# Side-chain swaps in a minibinder against a DUF4348 protein

The target is a DUF4348 domain-containing protein from Bacteroidota.

Target sequence: MRYLFTLLSLILLLNCKITIGQHVDCDKTKISNSDKFLLNEFWKKFTLAINAKNKAELSTLIKFPFTCDYCEIKTVNKTNGLYLKVTKKLFYQSQYKIFLDPKLQKIVNKENILDILSVTSENNHCHYDFSYVSIKQSKDWEGQQHFFSLKKVNGKFVITSAWTIP

Starting binder sequence: MEATLERVEDLYVLRLDDKHDEVAVFDSEEDAYRAARYAATGYPANGRPKDVYIRDPDGRRFVFRPDGTLVEIR

Structure prediction before any mutation:
Amino acid sequence: MRYLFTLLSLILLLNCKITIGQHVDCDKTKISNSDKFLLNEFWKKFTLAINAKNKAELSTLIKFPFTCDYCEIKTVNKTNGLYLKVTKKLFYQSQYKIFLDPKLQKIVNKENILDILSVTSENNHCHYDFSYVSIKQSKDWEGQQHFFSLKKVNGKFVITSAWTIP
Amino acid sequence: MEATLERVEDLYVLRLDDKHDEVAVFDSEEDAYRAARYAATGYPANGRPKDVYIRDPDGRRFVFRPDGTLVEIR
Repeated sequence: MRYLFTLLSLILLLNCKITIGQHVDCDKTKISNSDKFLLNEFWKKFTLAINAKNKAELSTLIKFPFTCDYCEIKTVNKTNGLYLKVTKKLFYQSQYKIFLDPKLQKIVNKENILDILSVTSENNHCHYDFSYVSIKQSKDWEGQQHFFSLKKVNGKFVITSAWTIP
Repeated sequence: MEATLERVEDLYVLRLDDKHDEVAVFDSEEDAYRAARYAATGYPANGRPKDVYIRDPDGRRFVFRPDGTLVEIR
């Protein structure tokens, strides 16, 4: 009995060392019905808020502060000048504008969140992101996508970061 | 594509050596690696799949393969 528990512990430790890409199969088809409902509720509110340009409603769909690597202002709590943490104050002053992008508006009115959601596994956590093409790919450039990350906080999905990749 | 991941206080700065030398900033190393994986896979359809080589803050080197697989390299 003791050797079995010791053996299991060693196997678990060895698996931690070896297990890049270990199990946790985060898959869109495995999202719970409860989470599907909450994601659809987020999307409905988000779409309405964007269409109405309603800052107050948008703010209820965001966890502050949120990171934003393409926001215009790099102020408050700045270190080394390479980052943006958007407070609720900065959001209301100016950074809400990232949600007024016509390309984003087109996506929220055209698409269902569950169809465009990216679900990935990282460190045994499922991550939820959605994105749209902000700059189209060309011969000389990979283009750019704007991503929004979602987390469930207090029983609701909220945006926690806005970021870009080529 | 070559990338470096740098820790600056409580933030993680991912630098990409694309045409525009893009910089992305995250609250965690995990989020930075997820972004690099998206760059490698070309997900969700904007980019071309490619190898993305990353040096992490400890100097360890990794490659994200075009299929999203992460492999540590020397």

All structures and binding outcomes here are computed predictions rather than measurements.

## 1. P44→S

The binder's loop residue P44 rests against target Q145. Is P44→S predicted to be harmful or helpful?

Result: Harmful, apparently. The variant has no reliable modelled placement on the target, and the starting design remains the baseline. Proline restricts the backbone, so serine may loosen the loop in this particular design.

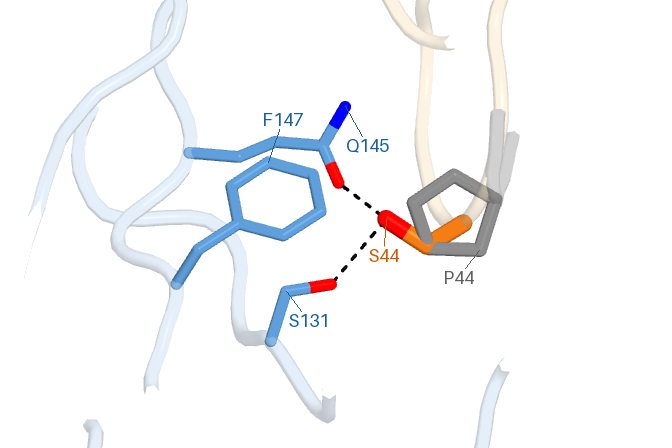
P44→S near target S131, Q145 and F147, with the old side chain gray, the new one orange and target residues blue. Throughout, dashed lines are the polar contacts of just the one model drawn; only those that persist from model to model count as bonds in the text.

## 2. A35→Y/Y38→R

In the binder's first helix, A35 touches target W163, while Y38 lies against target S118, T120, D129, F147 and W163 and hydrogen-bonds to D129. Would dropping A35→Y/Y38→R from the panel mean missing a better binder?

Result: No, drop it; predicted binding declines sharply, with no dependable pose. Tyrosine may be too bulky for alanine's space, and arginine may replace the aromatic ring poorly, but their effects cannot be separated.

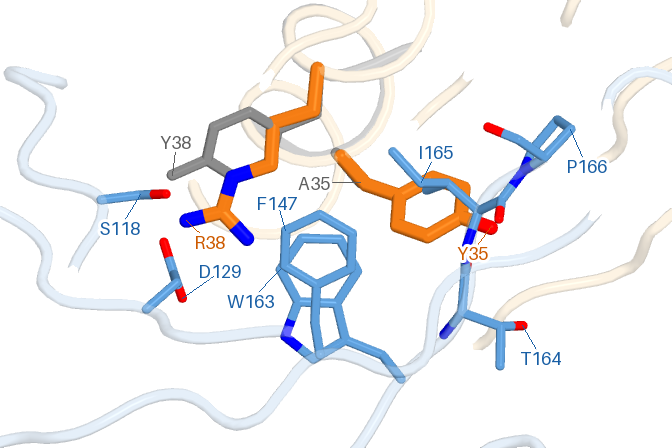
A35→Y/Y38→R overlaid on the baseline pose, near target D129, F147 and W163.

## 3. D10→M/N46→D

Both binder positions are in loops: D10 grazes target K85, and N46 lies against target V133 and Q145. Would D10→M/N46→D hurt the binder's grip on the target?

Result: Yes, it is expected to weaken binding greatly, and the binder's placement becomes uncertain. One swap removes a negative charge near a lysine and the other adds one near a valine; either could matter.

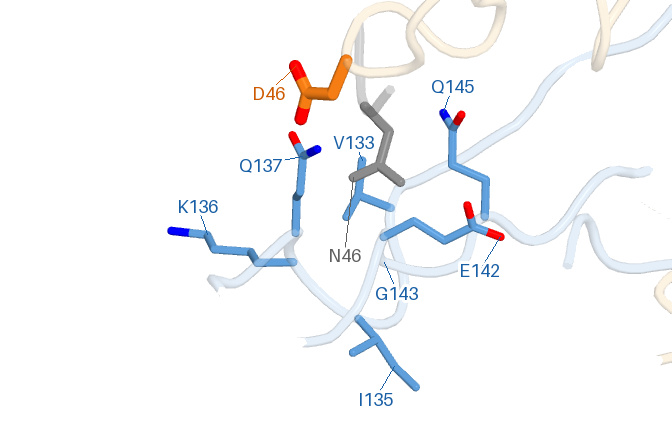
N46→D near target V133, Q137 and Q145.

## 4. E9→D/L16→N/R34→S/R48→V

The binder's E9, in a loop, touches target T79, and L16, in the second strand, touches target P166. Its helical R34 hydrogen-bonds to target H127 and S149 and forms a salt bridge with D129, while its loop residue R48 brushes target Q137. Is E9→D/L16→N/R34→S/R48→V a better, worse or equivalent binder?

Result: A much worse binder, by prediction, with no convincing docked arrangement. Serine is too short and lacks the charge to reproduce R34's network, making it a suspect, though the other swaps may contribute.

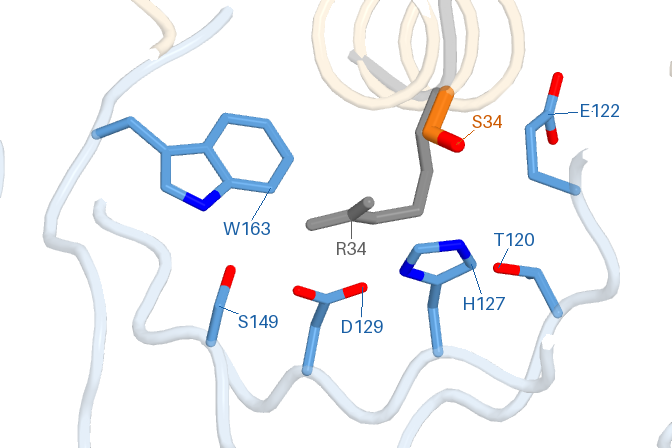
R34→S overlaid on the baseline pose, near target H127, D129 and S149.

## 5. A39→G/Y43→K/K50→R/L70→F

The binder's helical A39 just reaches target I165. In the following loop, Y43 hydrogen-bonds to target S118 and, through a backbone bond, to Q145, while K50 pairs with target E142. Binder L70, in the sixth strand, has no lasting target contact. Is A39→G/Y43→K/K50→R/L70→F harmful or helpful?

Result: Very harmful, the prediction suggests, and no trustworthy pose emerges. Glycine can destabilize a helix and lysine puts a charge where a ring was, but no single swap can be blamed.

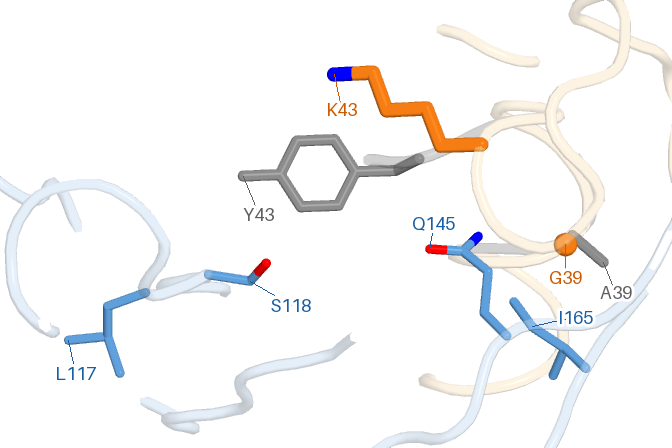
A39→G and Y43→K overlaid on the baseline pose, near target S118, Q145 and I165.

## 6. L11→F/K19→N/P44→A/R48→N

The binder's L11, in the second strand, skims target Y83 and K85. Its loop residues K19 and P44 touch target D140 and Q145 respectively, and R48 lightly meets target Q137. Would leaving out L11→F/K19→N/P44→A/R48→N mean missing a better binder?

Result: No; computed binding falls steeply, and the complex cannot be modelled with confidence. Losing the proline echoes variant 1, but the cause remains open.

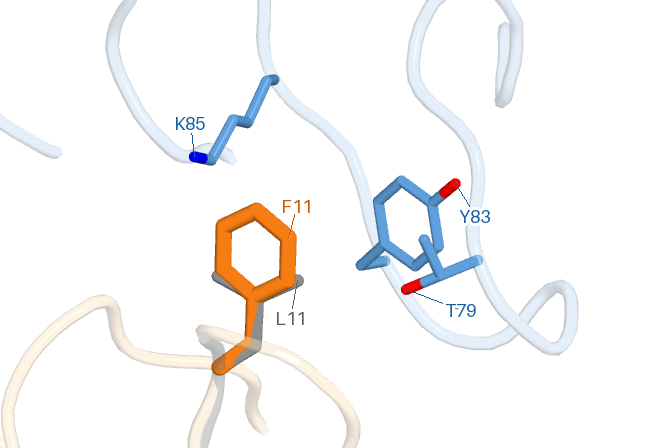
L11→F overlaid on the baseline pose, near target T79, Y83 and K85.

## 7. Y43→F

The binder's loop residue Y43 rests on and hydrogen-bonds to target S118, and has a backbone hydrogen bond with target Q145. Would Y43→F hurt the binder's grip?

Result: No, predicted binding holds about steady, so the baseline stays. F43 only grazes target S118, and binder Y38 loses its packing against target D129. Meanwhile, binder E30 gains a hydrogen bond to target H125, and binder P44 meets target F147. The hydroxyl seems dispensable, perhaps because other contacts compensate.

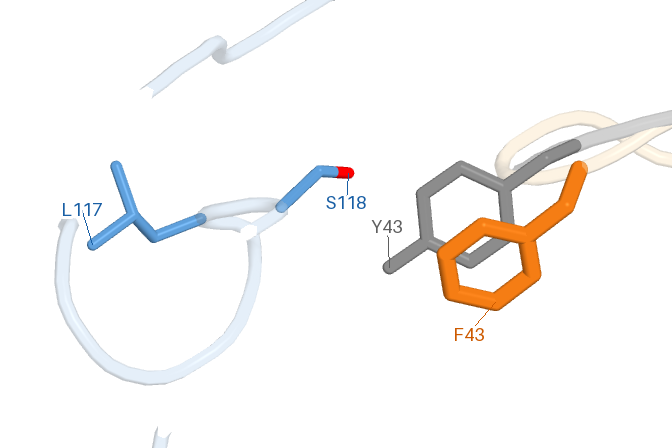
Y43→F beside target L117 and S118.

## 8. N46→D

The binder's loop residue N46 sits against target V133 and Q145. Evaluate N46→D alone: better binder, worse binder, or equivalent?

Result: Roughly equivalent in the prediction, and not adopted. D46 lightly touches target V133, Q137 and Q145, while binder L11 settles against target K85. Since this charge is tolerated, the decline in variant 3 probably involves D10→M, alone or in combination.

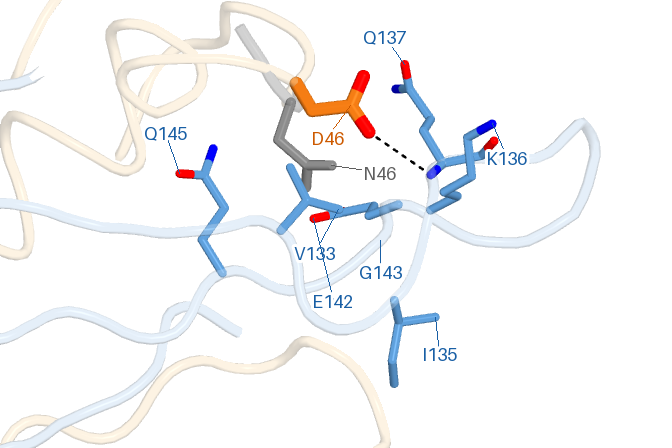
N46→D among target V133, Q137 and Q145.

## 9. D18→T

The binder's D18, in a loop, makes only glancing contact with target W141 and P166. Is D18→T harmful or helpful?

Result: Helpful, according to the prediction, and it becomes the baseline. T18 fits against target E142 and P166, although binder K50 loses its salt bridge with that glutamate. Threonine probably suits this spot because it removes a negative charge near an acidic residue and offers a methyl group for packing.

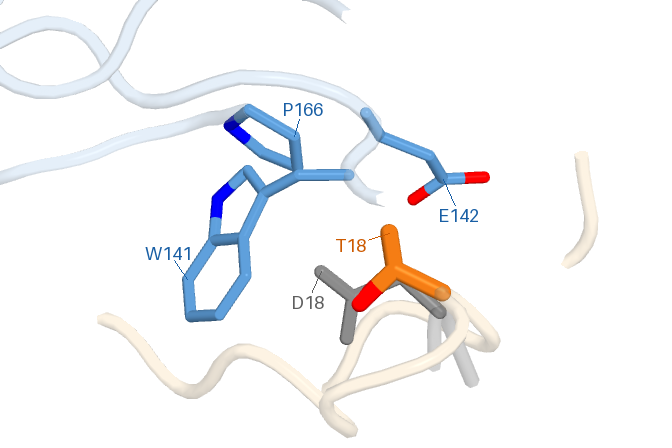
D18→T near target W141, E142 and P166.

## 10. Y43→M

In the new baseline, the binder's loop residue Y43 leans on target S118. Would dropping Y43→M mean missing a better binder?

Result: No, it is predicted to bind about the same, and the baseline stands. M43 merely brushes target Q145. Binder D10 gains a salt bridge with target K85 and binder K19 a backbone hydrogen bond with target E142, while binder D27 loses its hydrogen bond to target T67. Position 43 appears to accept different large, uncharged side chains.

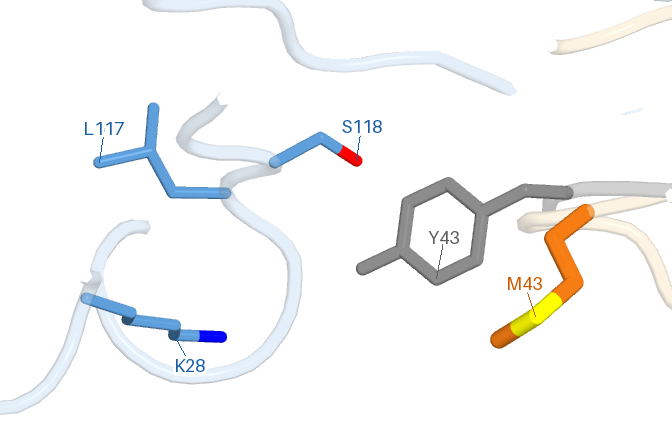
Y43→M near target L117 and S118.

## 11. Y38→N

The binder's helical Y38 spans target S118, T120, D129, F147 and W163, and hydrogen-bonds to D129. Would Y38→N hurt the binder's grip?

Result: Yes, modelled binding weakens drastically, leaving no credible pose. This swap stands alone, so Y38 itself matters. Asparagine can hydrogen-bond but probably lacks the reach and flat surface to cover this patch, a reading consistent with variant 2.

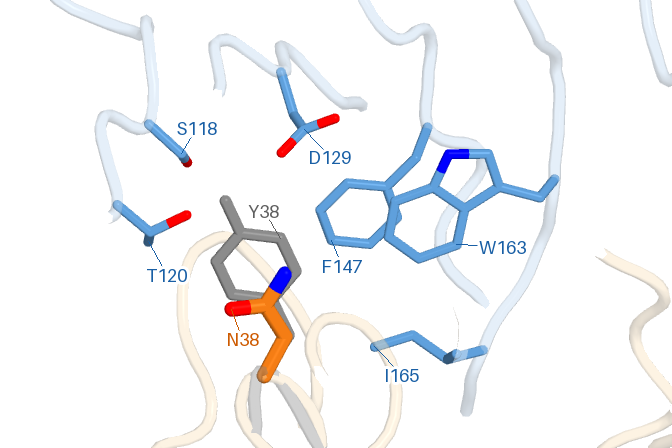
Y38→N overlaid on the baseline pose, near target S118, D129, F147 and W163.

## 12. Y33→F/A39→V

In the binder's first helix, Y33 is in faint contact with target E122, and A39 with target I165. Evaluate Y33→F/A39→V: better binder, worse binder, or equivalent?

Result: A far better binder, as computed, and both swaps enter the baseline. V39 now nestles against target I165, while F33 has no persistent target contact. Binder T18 and E22 stop packing on target P166. Valine plausibly fills a hydrophobic gap, but F33 could also help indirectly, so the credit belongs to the pair.

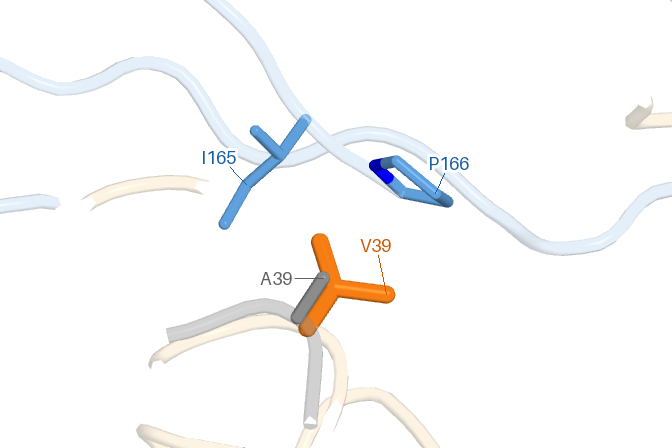
A39→V beside target I165 and P166.

## 13. V25→Y

The binder's V25, in the third strand, fits against target T67, D69 and Y83, with a backbone hydrogen bond to D69. Is V25→Y harmful or helpful?

Result: Harmful, on the prediction, so it is not kept. Y25 retains only the packing on target D69. Binder V8 loses contact with target G81, though binder E22 regains target P166. The ring is probably too large for a site where compact valine lets the backbone approach closely.

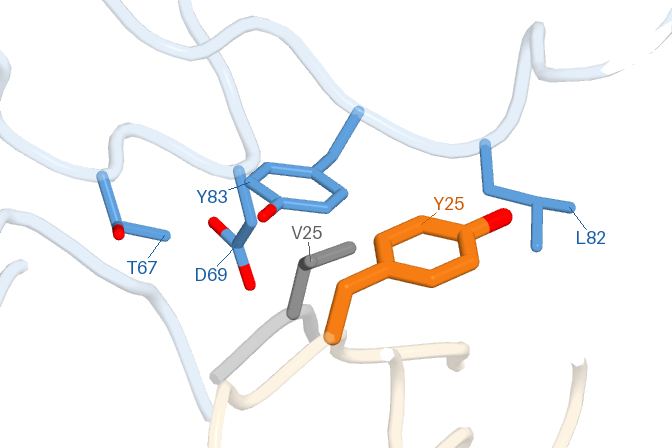
V25→Y among target T67, D69, L82 and Y83.

## 14. L11→F/R34→M

The binder's strand residue L11 rests on target Y83. Its helical R34 hydrogen-bonds to target H127 and S149 and pairs with D129. Would omitting L11→F/R34→M mean missing a better binder?

Result: No, drop it; expected binding is much poorer, and no secure placement is found. Methionine is long but cannot supply arginine's charge or hydrogen-bond donors. However, L11→F also appears in variant 6, and neither swap is tested alone.

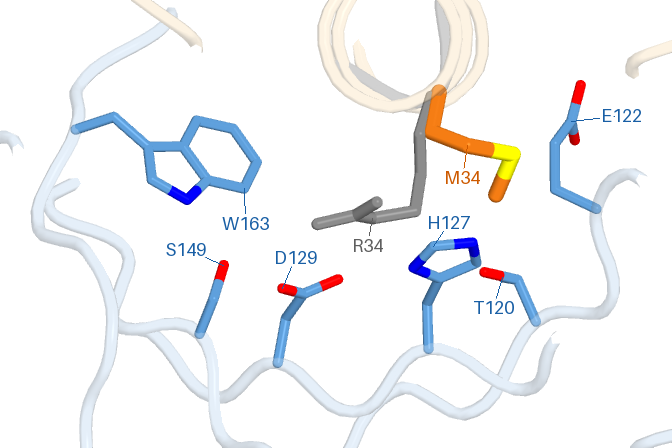
R34→M overlaid on the baseline pose, near target H127, D129 and S149.

## 15. E22→S

The binder's E22, in the third strand, only skirts target W141, Q144, T164 and P166. Would E22→S hurt the binder's grip?

Result: No, it is predicted to improve it, and the swap joins the baseline. S22 tucks against target P166. A small, neutral side chain may fit better than glutamate beside this proline, which ends the modelled target chain and lies near its acidic E142.

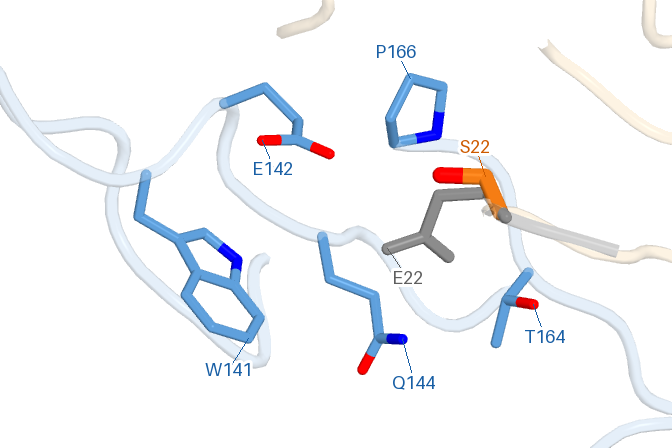
E22→S near target W141, Q144, T164 and P166.

## 16. A24→S/Y43→F/P44→S/N46→D

The binder's A24, in the third strand, grazes target D69 and T164. In the loop after its first helix, Y43 rests on target S118, P44 lies on target Q145 and F147, and N46 brushes target Q145, I165 and P166. Is A24→S/Y43→F/P44→S/N46→D a better, worse or equivalent binder?

Result: A better binder, by prediction, and all four swaps carry forward. S24 hydrogen-bonds to the backbone of target T164. F43 lies against target S118 and F147, with a backbone hydrogen bond to Q145; D46 meets target Q137; and S44 only skims target Q145 and P166. Binder Y38 adds a hydrogen bond to target S118 and packs on S118 and D129.

Tested singly on the starting design, the loop swaps are neutral or, for P44→S, harmful in the predictions. The gain might come from S24's bond, a loop that rearranges as a unit, or both.

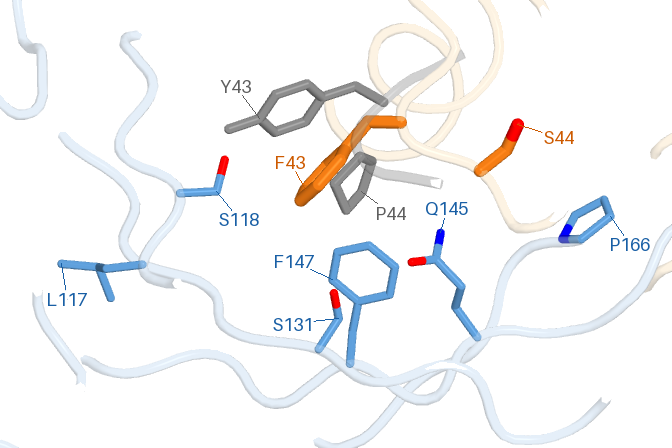
Y43→F and P44→S near target S118, Q145, F147 and P166.

## 17. V8→A/D10→S/F26→K/D27→E

The binder's strand residues V8 and F26 brush target N80 and rest on target W163, respectively. Its loop residues D10 and D27 both form salt bridges with target K85, and D27 hydrogen-bonds to target T67. Is V8→A/D10→S/F26→K/D27→E harmful or helpful?

Result: Strongly harmful in the prediction, despite new contacts. K26 pairs with target D69, and E27 keeps aspartate's bonds while adding a hydrogen bond to target Y83. A8 grazes target T79 and N80, and binder Y38, F43 and A45 gain packing.

However, S10 disengages and position 26 leaves target W163. Binder L16 loses target P166, and binder S24 and V25 lose their hydrogen bonds to target T164 and D69. The gains probably cannot replace the aromatic contact and close strand fit, though no swap is isolated.

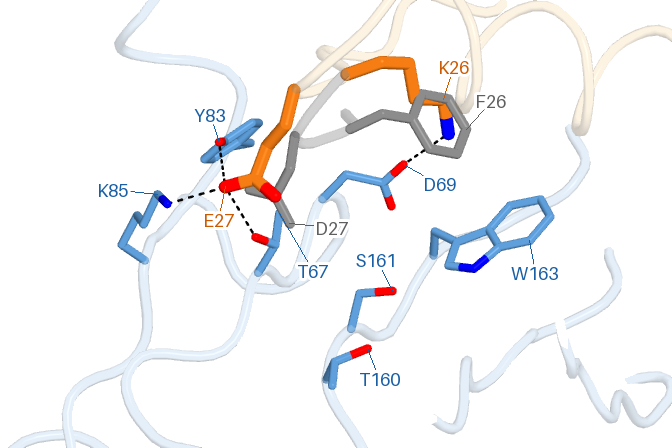
F26→K and D27→E near target T67, D69, Y83, K85 and W163.

## 18. I73→L

The binder's loop residue I73 has no sustained contact with the target. Would dropping I73→L mean missing a better binder?

Result: No, computed binding is about the same, and the baseline stays. L73 also makes no steady contact, so a neutral exchange between similar side chains is unsurprising.

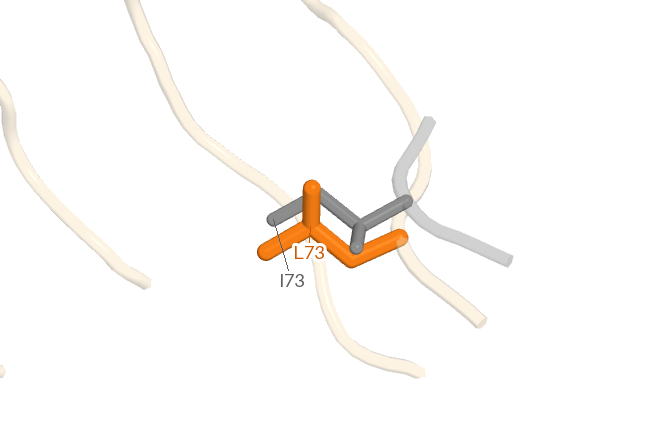
I73→L, with no target residue close enough to be drawn.

## What the target wants from a binder

The best design is variant 16, carrying D18→T/E22→S/A24→S/Y33→F/A39→V/Y43→F/P44→S/N46→D. It has a confidently modelled interface and is predicted to bind far better than the start.

Final binder sequence: MEATLERVEDLYVLRLDTKHDSVSVFDSEEDAFRAARYVATGFSADGRPKDVYIRDPDGRRFVFRPDGTLVEIR

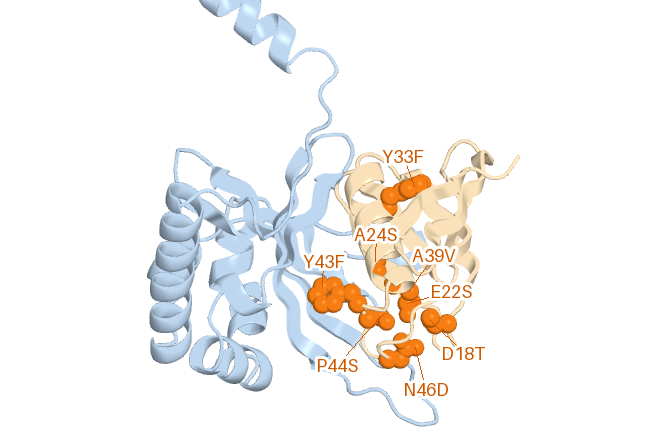
The whole final complex, with the target pale blue, the binder pale orange and side chains that differ from the start shown as orange spheres.

The predictions favor a binder helix laid across the target's strands. Binder position 38 calls for tyrosine, whose ring reaches target F147 and W163 and whose hydroxyl bonds to S118 and D129. Binder R34 supplies charge and hydrogen bonds at target D129, H127 and S149, flanked by binder E30 and R37 near target E122. Binder A35 and F26 cover target W163, and V39, introduced with F33, meets target I165. The evidence for Y38 is direct; the rest comes from contacts and combined swaps.

Near the target's E142, T164 and P166, the predictions favor small, neutral, polar side chains: threonine at binder 18 and serine at 22 and 24. They also favor compact valine at binder 25 and acids at 10 and 27 facing target K85. Binder position 43 accepts several large, uncharged residues, while the effects of swaps at 44 and 46 seem to depend on context.

The predictions argue against shrinking binder Y38, enlarging V25, or restoring acids at 18 and 22. More tentatively, they discourage removing the charge from binder R34 or D10, and trading F26's aromatic contact for a salt bridge.